# Fitting a helical minibinder to a phage Gp13 family protein

A tryptophan sits on one strand of our target, a phage Gp13 family protein from an unclassified Veillonella. The site runs from that sheet, across the neighboring loops and onto a helical surface, and the binder, a 74-residue miniprotein, lays two helices along it.

Target sequence: MQGTIIKRSGKANDKRLLGDLVELAKRLRTIDVIECMAMGADNATHGLLLSTACSAQWWIEYECIAGVESPIWAYGIGDEYHTGLGYCIWFLGSQRLQESKYCQRYFLEESKRIINEWQQQGSLWNCISKDNKASIRWLRWLGATFIEGVNLPEGFLLFTLPKKGSE

Starting binder: MLSYEEMKKKLLKKVEKVAEELKESIEEDGDDELLEAYDSFIDGADSRVSAAVRFILSASESLREYLRERERER

In silico complex, binder last:
């Protein structure tokens, strides 16, 4: 069944969204949980809470079916420009992305739009497990460069996306 | 780039601010799940922030090495 996608913008003091983040954390794709823990989080909930606390802007999106809103992913952009790297970006998705072609298509279209907007502000970066093949394909499609790192967690790559559109 | 200590201090302050802003709502609602998430998040915040800062520094070094290798291959 196909539902409506609802998007909400989150800020650090938006108390309504914290329960939704906890619920999303319970449903994250296994690879997203593994990535959170490899980077030092005790669990997916802590990973999401830290990511939102470090973000200039973040969003959570829901699939709404028959009036029931279920969080399906969250994403954001960091508030700190790191010299050489740019802004850290993050996406954490639920298992629903593996189950629904509609959600997959929506994610691809929406993420391309938001990543392009972010690239107008600066280069973008994060790290990703080599085992996260779907997300690596997505990032390659967006034009990311992947880099073998030093002192990164075993099996992880750094990715970068260049700044667009400036002189 | 900020030093490890400067980045850690800045990031930990952000995390502590978010936690303070949430405190009243969680206590008022009596939501055990959110209360557990809040307590757990704060209890380990120093360690998680330390890991995040080390991660940023490792990413920065990885990019510098990559750019050096590209220059040598020209």
């Amino acid at each position: 069944m196909q539902g409506t996608i609802i998007k909400r913008s989150g800020k650090a003091n938006d108390k309504r969204l914290l329960g939704d983040l906890v619920e999303l954390a319970k449903r994250l794709r296994t690879i997203d949980v593994i990535e959170c823990m490899a980077m030092g989080a005790d669990n997916a909930t802590h990973g999401l809470l830290l990511s939102t606390a470090c973000s200039a802007q973040w969003w959570i999106e829901y699939e709404c079916i028959a009036g029931v809103e279920s969080p399906i992913w969250a994403y954001g952009i960091g508030d700190e420009y790191h010299t050489g790297l740019g802004y850290c970006i993050w996406f954490l998705g639920s298992q629903r992305l593996q189950e629904s072609k509609y959600c997959q298509r929506y994610f691809l279209e929406e993420s391309k739009r938001i990543i392009n907007e972010w690239q107008q502000q600066g280069s973008l970066w994060n790290c990703i497990s080599k085992d996260n093949k779907a997300s690596i394909r997505w990032l390659r499609w967006l034009g990311a460069t992947f880099i073998e790192g030093v002192n990164l967690p075993e099996g992880f790559l750094l990715f970068t996306l260049p700044k667009k559109g400036s002189e | 780039m900020l030093s490890y200590e400067e980045m850690k201090k800045k990031l930990l302050k952000k995390v502590e601010k978010v936690a303070e802003e949430l405190k009243e709502s969680i206590e008022e609602d009596g939501d055990d799940e959110l209360l557990e998430a809040y307590d757990s998040f704060i209890d380990g915040a120093d360690s998680r922030v330390s890991a995040a800062v080390r991660f940023i520094l490792s990413a920065s070094e990885s990019l510098r090495e990559y750019l050096r290798e590209r220059e040598r291959e020209r």

The structures are predictions, and every statement about binding is inferred from them without any measurement. Each variant is built on the reference, the best design so far, and compared with it. Substitutions are always in the binder.

## 1. K14G+V18F+A59K

K14 forms a salt bridge with the target's D79, V18 rests on its A53, and A59 lies against its L85 and W125. Here the substitutions sharply lower predicted binding. No reliable complex emerges, so the cause is open: glycine can weaken a helix, and both other substitutions add bulk, one with a charge beside hydrophobic residues.

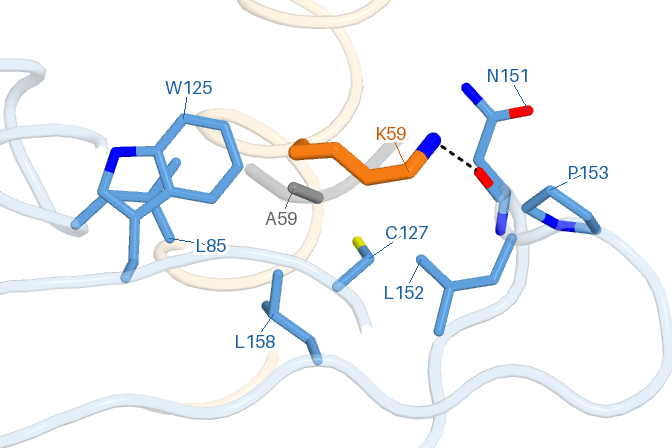
A59K near target L85, W125 and C127, with the old side chain gray, the new one orange and target residues blue. Dashes in these pictures mark polar contacts in a single prediction; some don't hold up in repeat predictions, and the text doesn't count them.

## 2. E21L+F55M+E61K

E21 grazes the target's N13, F55 covers its M39, C127 and P153, and E61 touches its V150. The bottom line is essentially unaffected predicted binding. L21 reaches target A12 and N13 and K61 shifts to N151, while the binder's S62 loses its loop contacts. M55 keeps the phenylalanine's partners, suggesting that no ring is needed. The reference stays.

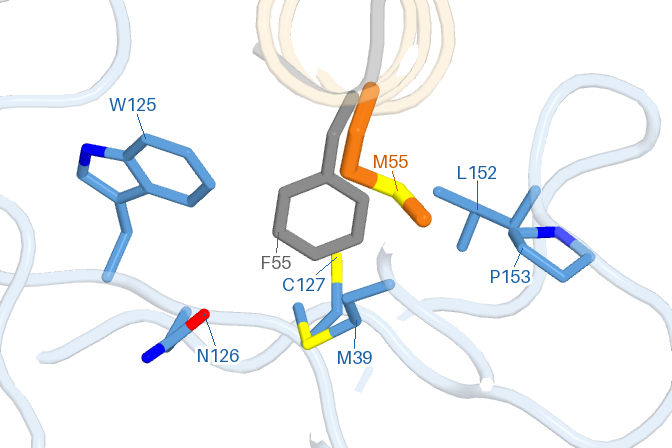
F55M with target M39, C127 and P153.

## 3. E21Q+L22F+E65D

L22 leans on the target's L18, while E21 and E65 only brush its N13 and V150. With these substitutions, the target is expected to find a more or less unchanged partner. F22 adds target L49 and Q21 meets A12, but the binder's E61 and S62 slip off the loop around V150. Gains and losses may cancel, and nothing is kept.

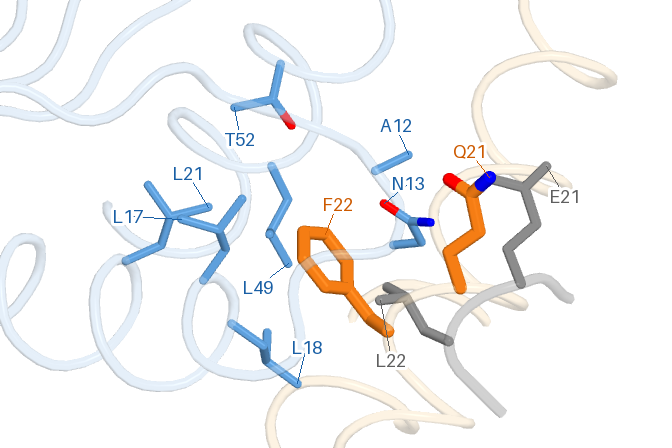
L22F and E21Q with target A12, N13, L18 and L49.

## 4. K10R+S58A+S62I

K10 pairs with the target's E80, and S58 and S62 hydrogen-bond to its backbone at N151 and V150. Per the model, this variant probably loses a great deal of affinity. It has no dependable pose. Both hydroxyls go at once, which might release the loop, but no single substitution can be blamed.

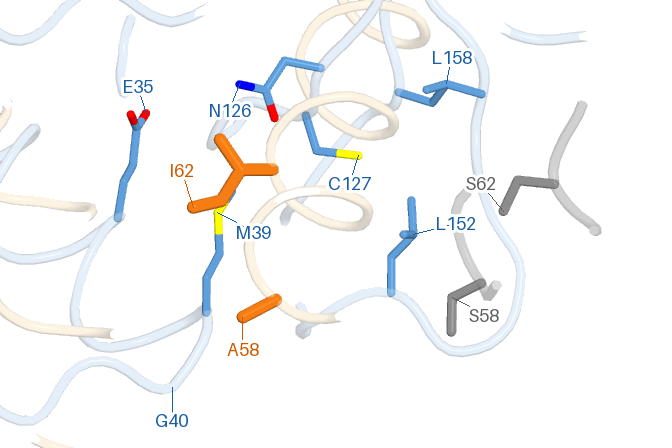
S62I and S58A, laid onto the reference pose, near target M39, C127, L152 and L158.

## 5. K14R+V18I+E33D+L34D

K14 and V18 meet the target's D79 and A53. E33 and L34 share its V22, and E33 also pairs with its K26. According to the prediction, this variant binds far worse than the reference, and its placement is uncertain. L34D is my suspect, since it sets a charge against a valine.

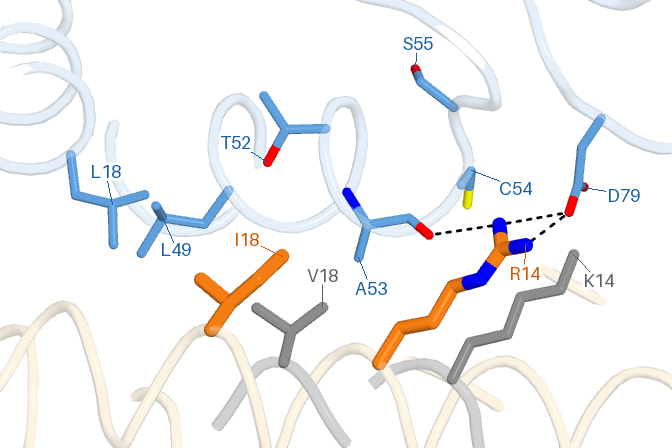
K14R and V18I near target A53, C54 and D79.

## 6. K13E+E21N+L35A+A51S

K13 and L35 have no stable partners, E21 skims the target's N13, and A51 skims its M39 and G40. The calculation places this variant about level with the reference, which stays. N21 hydrogen-bonds to target N13, including its backbone, while the other new residues remain peripheral. Exposed hydrogen bonds often gain little over those with water.

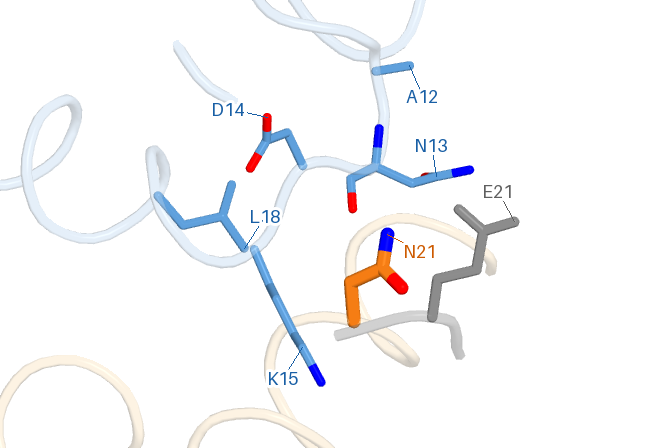
E21N with target A12, N13 and K15.

## 7. F41Y+S58N+Y66S

F41 sits against the target's H46, L49 and L50, S58 bonds to its N151 backbone, and Y66 covers its I147. Here predicted binding falls steeply, and the model cannot settle on a complex. Adding a hydroxyl to a greasy patch, lengthening residue 58 or uncovering target I147 could each contribute.

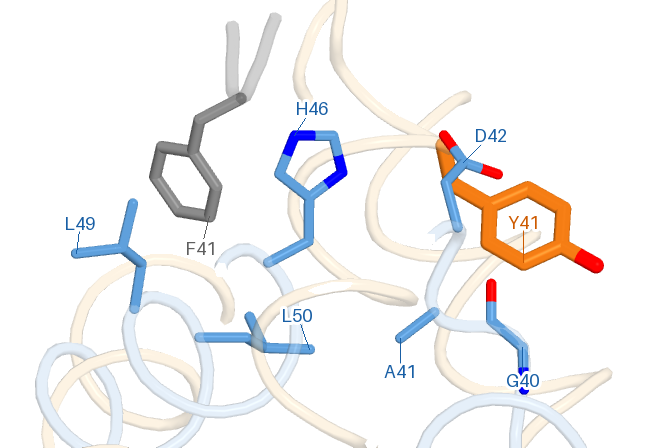
F41Y, laid onto the reference pose, near target H46, L49 and L50.

## 8. E21D+L22I+E33W+Y66I

E21 is marginal, L22 touches the target's L18, E33 its V22 and K26, and Y66 its I147. The bottom line is much poorer predicted binding. There is no trustworthy pose to inspect, though this is again a large loss accompanying removal of the E33 charge pair or the Y66 ring.

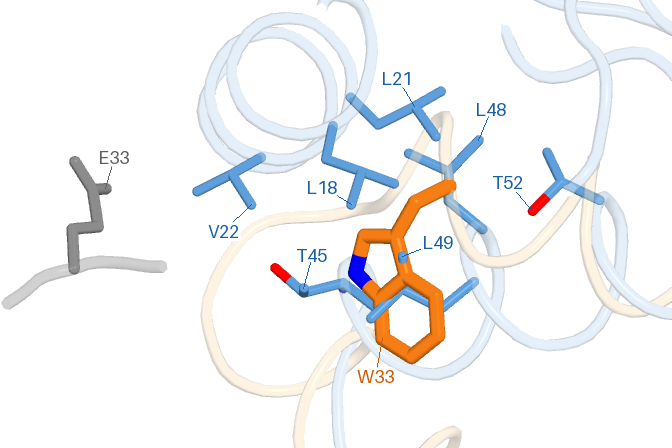
E33W, laid onto the reference pose, near target L18, V22, T45 and L49.

## 9. L2I+S60Q+L63Q

L2 has no regular partner, S60 just reaches the target's L85, and L63 lies on its G84 and L85. Given these substitutions, the target is predicted to find a tighter partner. Q60 and Q63 hydrogen-bond to the target backbone at T83 and G84 respectively, and both rest on L85. Glutamine plausibly suits this loop, offering methylenes to the leucine and an amide to the main chain. I2 stays uninvolved, and all three enter the new reference.

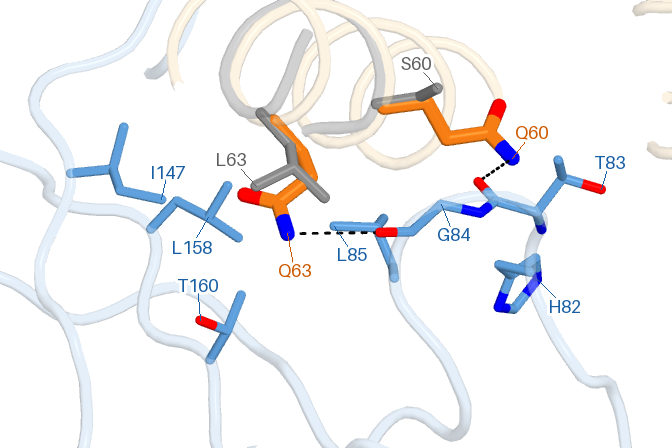
L63Q and S60Q with target T83, G84 and L85.

## 10. L34E+A37S+F41D

L34 contacts the target's G19 and V22, A37 grazes its V22 and T45, and F41 covers its H46 and L49. Per the model, affinity probably drops by a wide margin. E34 and S37 disengage, and D41 keeps only target H46. The binder's E33 salt bridge and S40 hydrogen bond also go. This largely nonpolar surface seems a poor home for carboxylates.

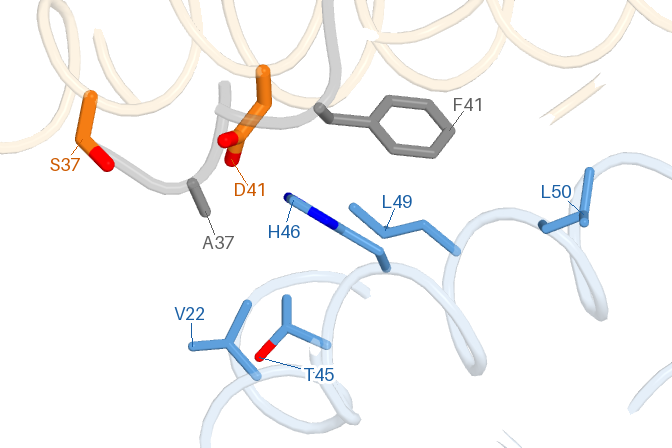
F41D and A37S with target V22, T45, H46 and L49.

## 11. L11Q+L34F+E61L

L11 nestles against the target's L50 and C54, L34 against its G19 and V22, and E61 against its V150. The prediction has this variant binding much worse than the reference. Q11 hardly reaches target C54, F34 trades V22 for L18, and L61 stays on V150. The binder's S58 and Q63 lose their backbone hydrogen bonds, so poorer packing may be unseating the second helix.

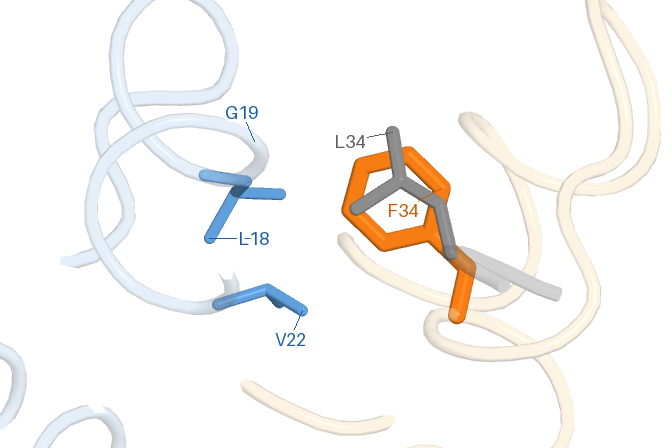
L34F with target L18, G19 and V22.

## 12. L22V+I26A+A37V

L22 touches the target's L18, I26 has no lasting contact, and A37 falls almost short of its V22 and T45. The calculation places this variant above the reference. The binder's V22 meets target N13 and L18, A26 brushes K15, and V37 properly engages the target's V22. Unchanged binder residues join in, D29 on target K15 and Y38 on L18 and L49. Trimming two side chains and enlarging another may let the helices seat more closely. All three are carried forward.

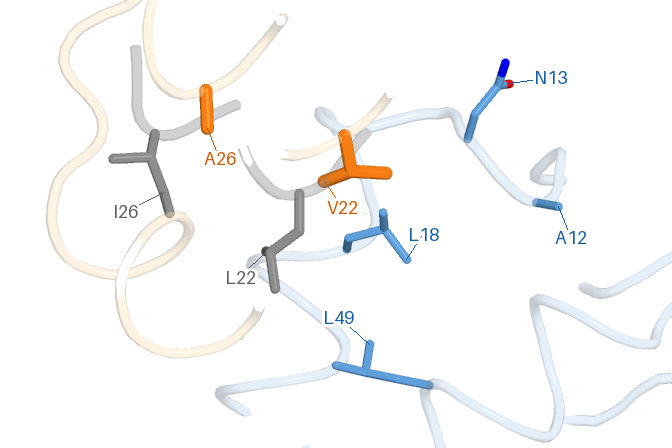
L22V and I26A with target N13, L18 and L49.

## 13. D29E+F41E+A51Q+F55W

D29 pairs with the target's K15, F41 covers its H46, L49 and L50, A51 skirts its M39 and G40, and F55 lies on its M39, C127 and P153. Here the substitutions lower predicted binding. Q51 reaches target G40 and W55 bonds to the A38 backbone, but E29 disengages and E41 gives up L50. An acid at 41 again looks a likely cost.

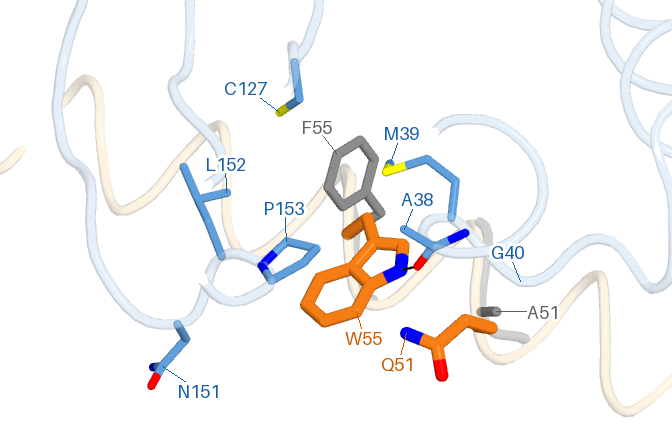
F55W and A51Q with target A38, M39, G40 and P153.

## 14. D29Y+R48L+F55I+S62I

D29 pairs with the target's K15, and R48 with its D42 while also bonding to H46. F55 spans target M39, C127 and P153, and S62 bonds to the V150 backbone. The bottom line is improved predicted binding, and this becomes the reference.

Y29 lies along target K15 and R16, L48 meets A41 and L50, and I55 keeps only M39. I62 fits among target I147, G149, L152 and L158. New hydrophobic burial probably outweighs the lost polar bonds, though the credit cannot be divided. S62I also appeared in variant 4, so its effect evidently depends on what accompanies it.

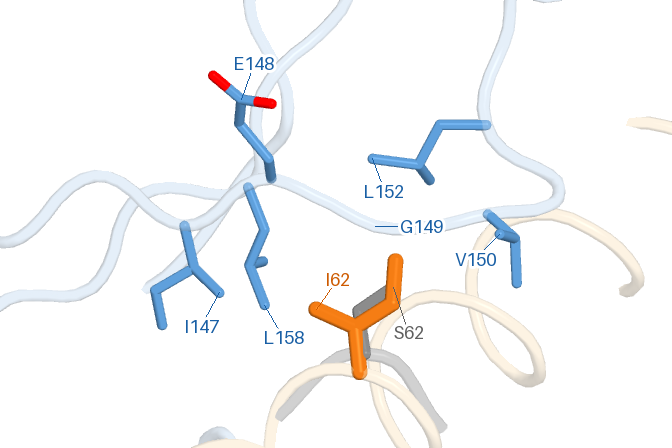
S62I with target I147, G149, L152 and L158.

## 15. L48F+S58K+A59E+Q63L

L48 touches the target's A41 and L50, A59 its L85 and W125, and S58 and Q63 bond to its backbone at N151 and G84. With these substitutions, the target is expected to find a looser partner. F48 and E59 broaden their contacts, and E59 hydrogen-bonds to target N151 and L152. However, K58 and L63 forfeit the earlier backbone bonds, and the binder's I62 loses target I147 and L152. Crowding a charge beside the target's tryptophan may cost more than it gains.

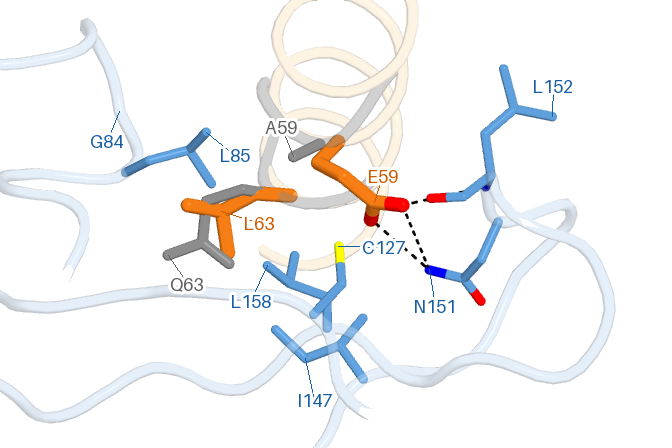
A59E and Q63L with target G84, L85, N151 and L152.

## 16. E5P+K10R+I55S+E65S

E5 and E65 have no settled contacts, K10 pairs with the target's E80, and I55 rests on its M39. Per the model, affinity probably changes little. R10 and S55 merely graze those partners, P5 and S65 stay clear, and the binder's E28 picks up target K15. Neither weakened contact appears essential. The reference stays.

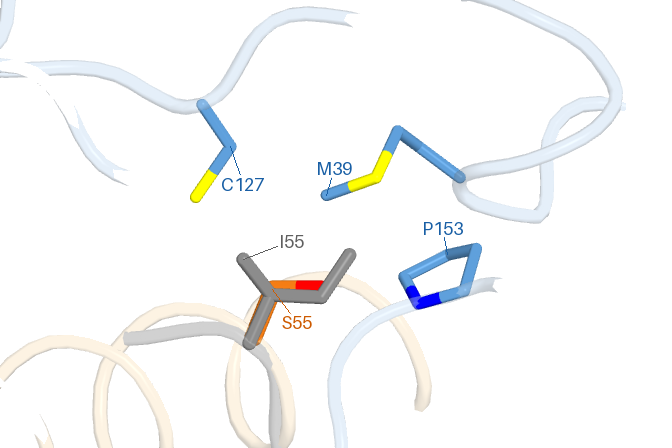
I55S with target M39, C127 and P153.

## What this target wants

The best design is variant 14, carrying L2I+L22V+I26A+D29Y+A37V+R48L+F55I+S60Q+S62I+L63Q. It has a confidently modelled interface and is predicted to bind far better than the start.

Final binder: MISYEEMKKKLLKKVEKVAEEVKESAEEYGDDELLEVYDSFIDGADSLVSAAVRIILSAQEIQREYLRERERER

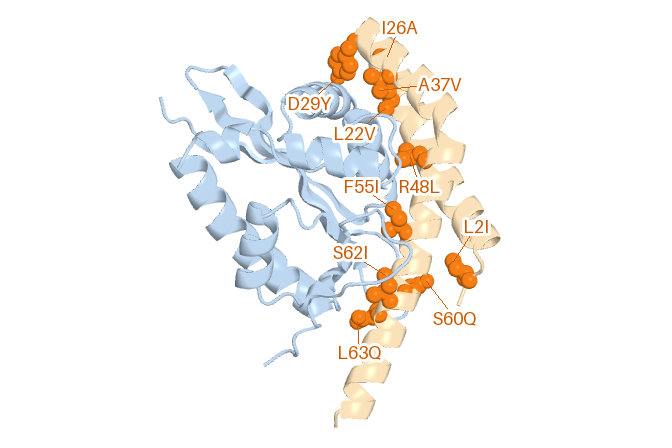
The final complex, target pale blue and binder pale orange, with side chains that differ from the start as orange spheres.

On the target's helices, the predictions favor nonpolar binder residues: L11, V18, V22, L34, V37, F41 and L48. At the edges, binder K14 pairs with target D79 and E80, E33 with K26, and Y29 lies along K15 and R16.

Around the target's W125, they favor a small residue at binder position 59 beside I56, with I62 and Y66 covering target I147. The loops appear to want backbone hydrogen bonds from binder S58, Q60 and Q63. Positions 21, 55 and 65 are comparatively tolerant.

The predictions argue against acids at binder positions 34 and 41, long charged residues at 59, polarity at 11, and replacing S58 or Y66. Because substitutions always came in groups, these preferences remain inferences.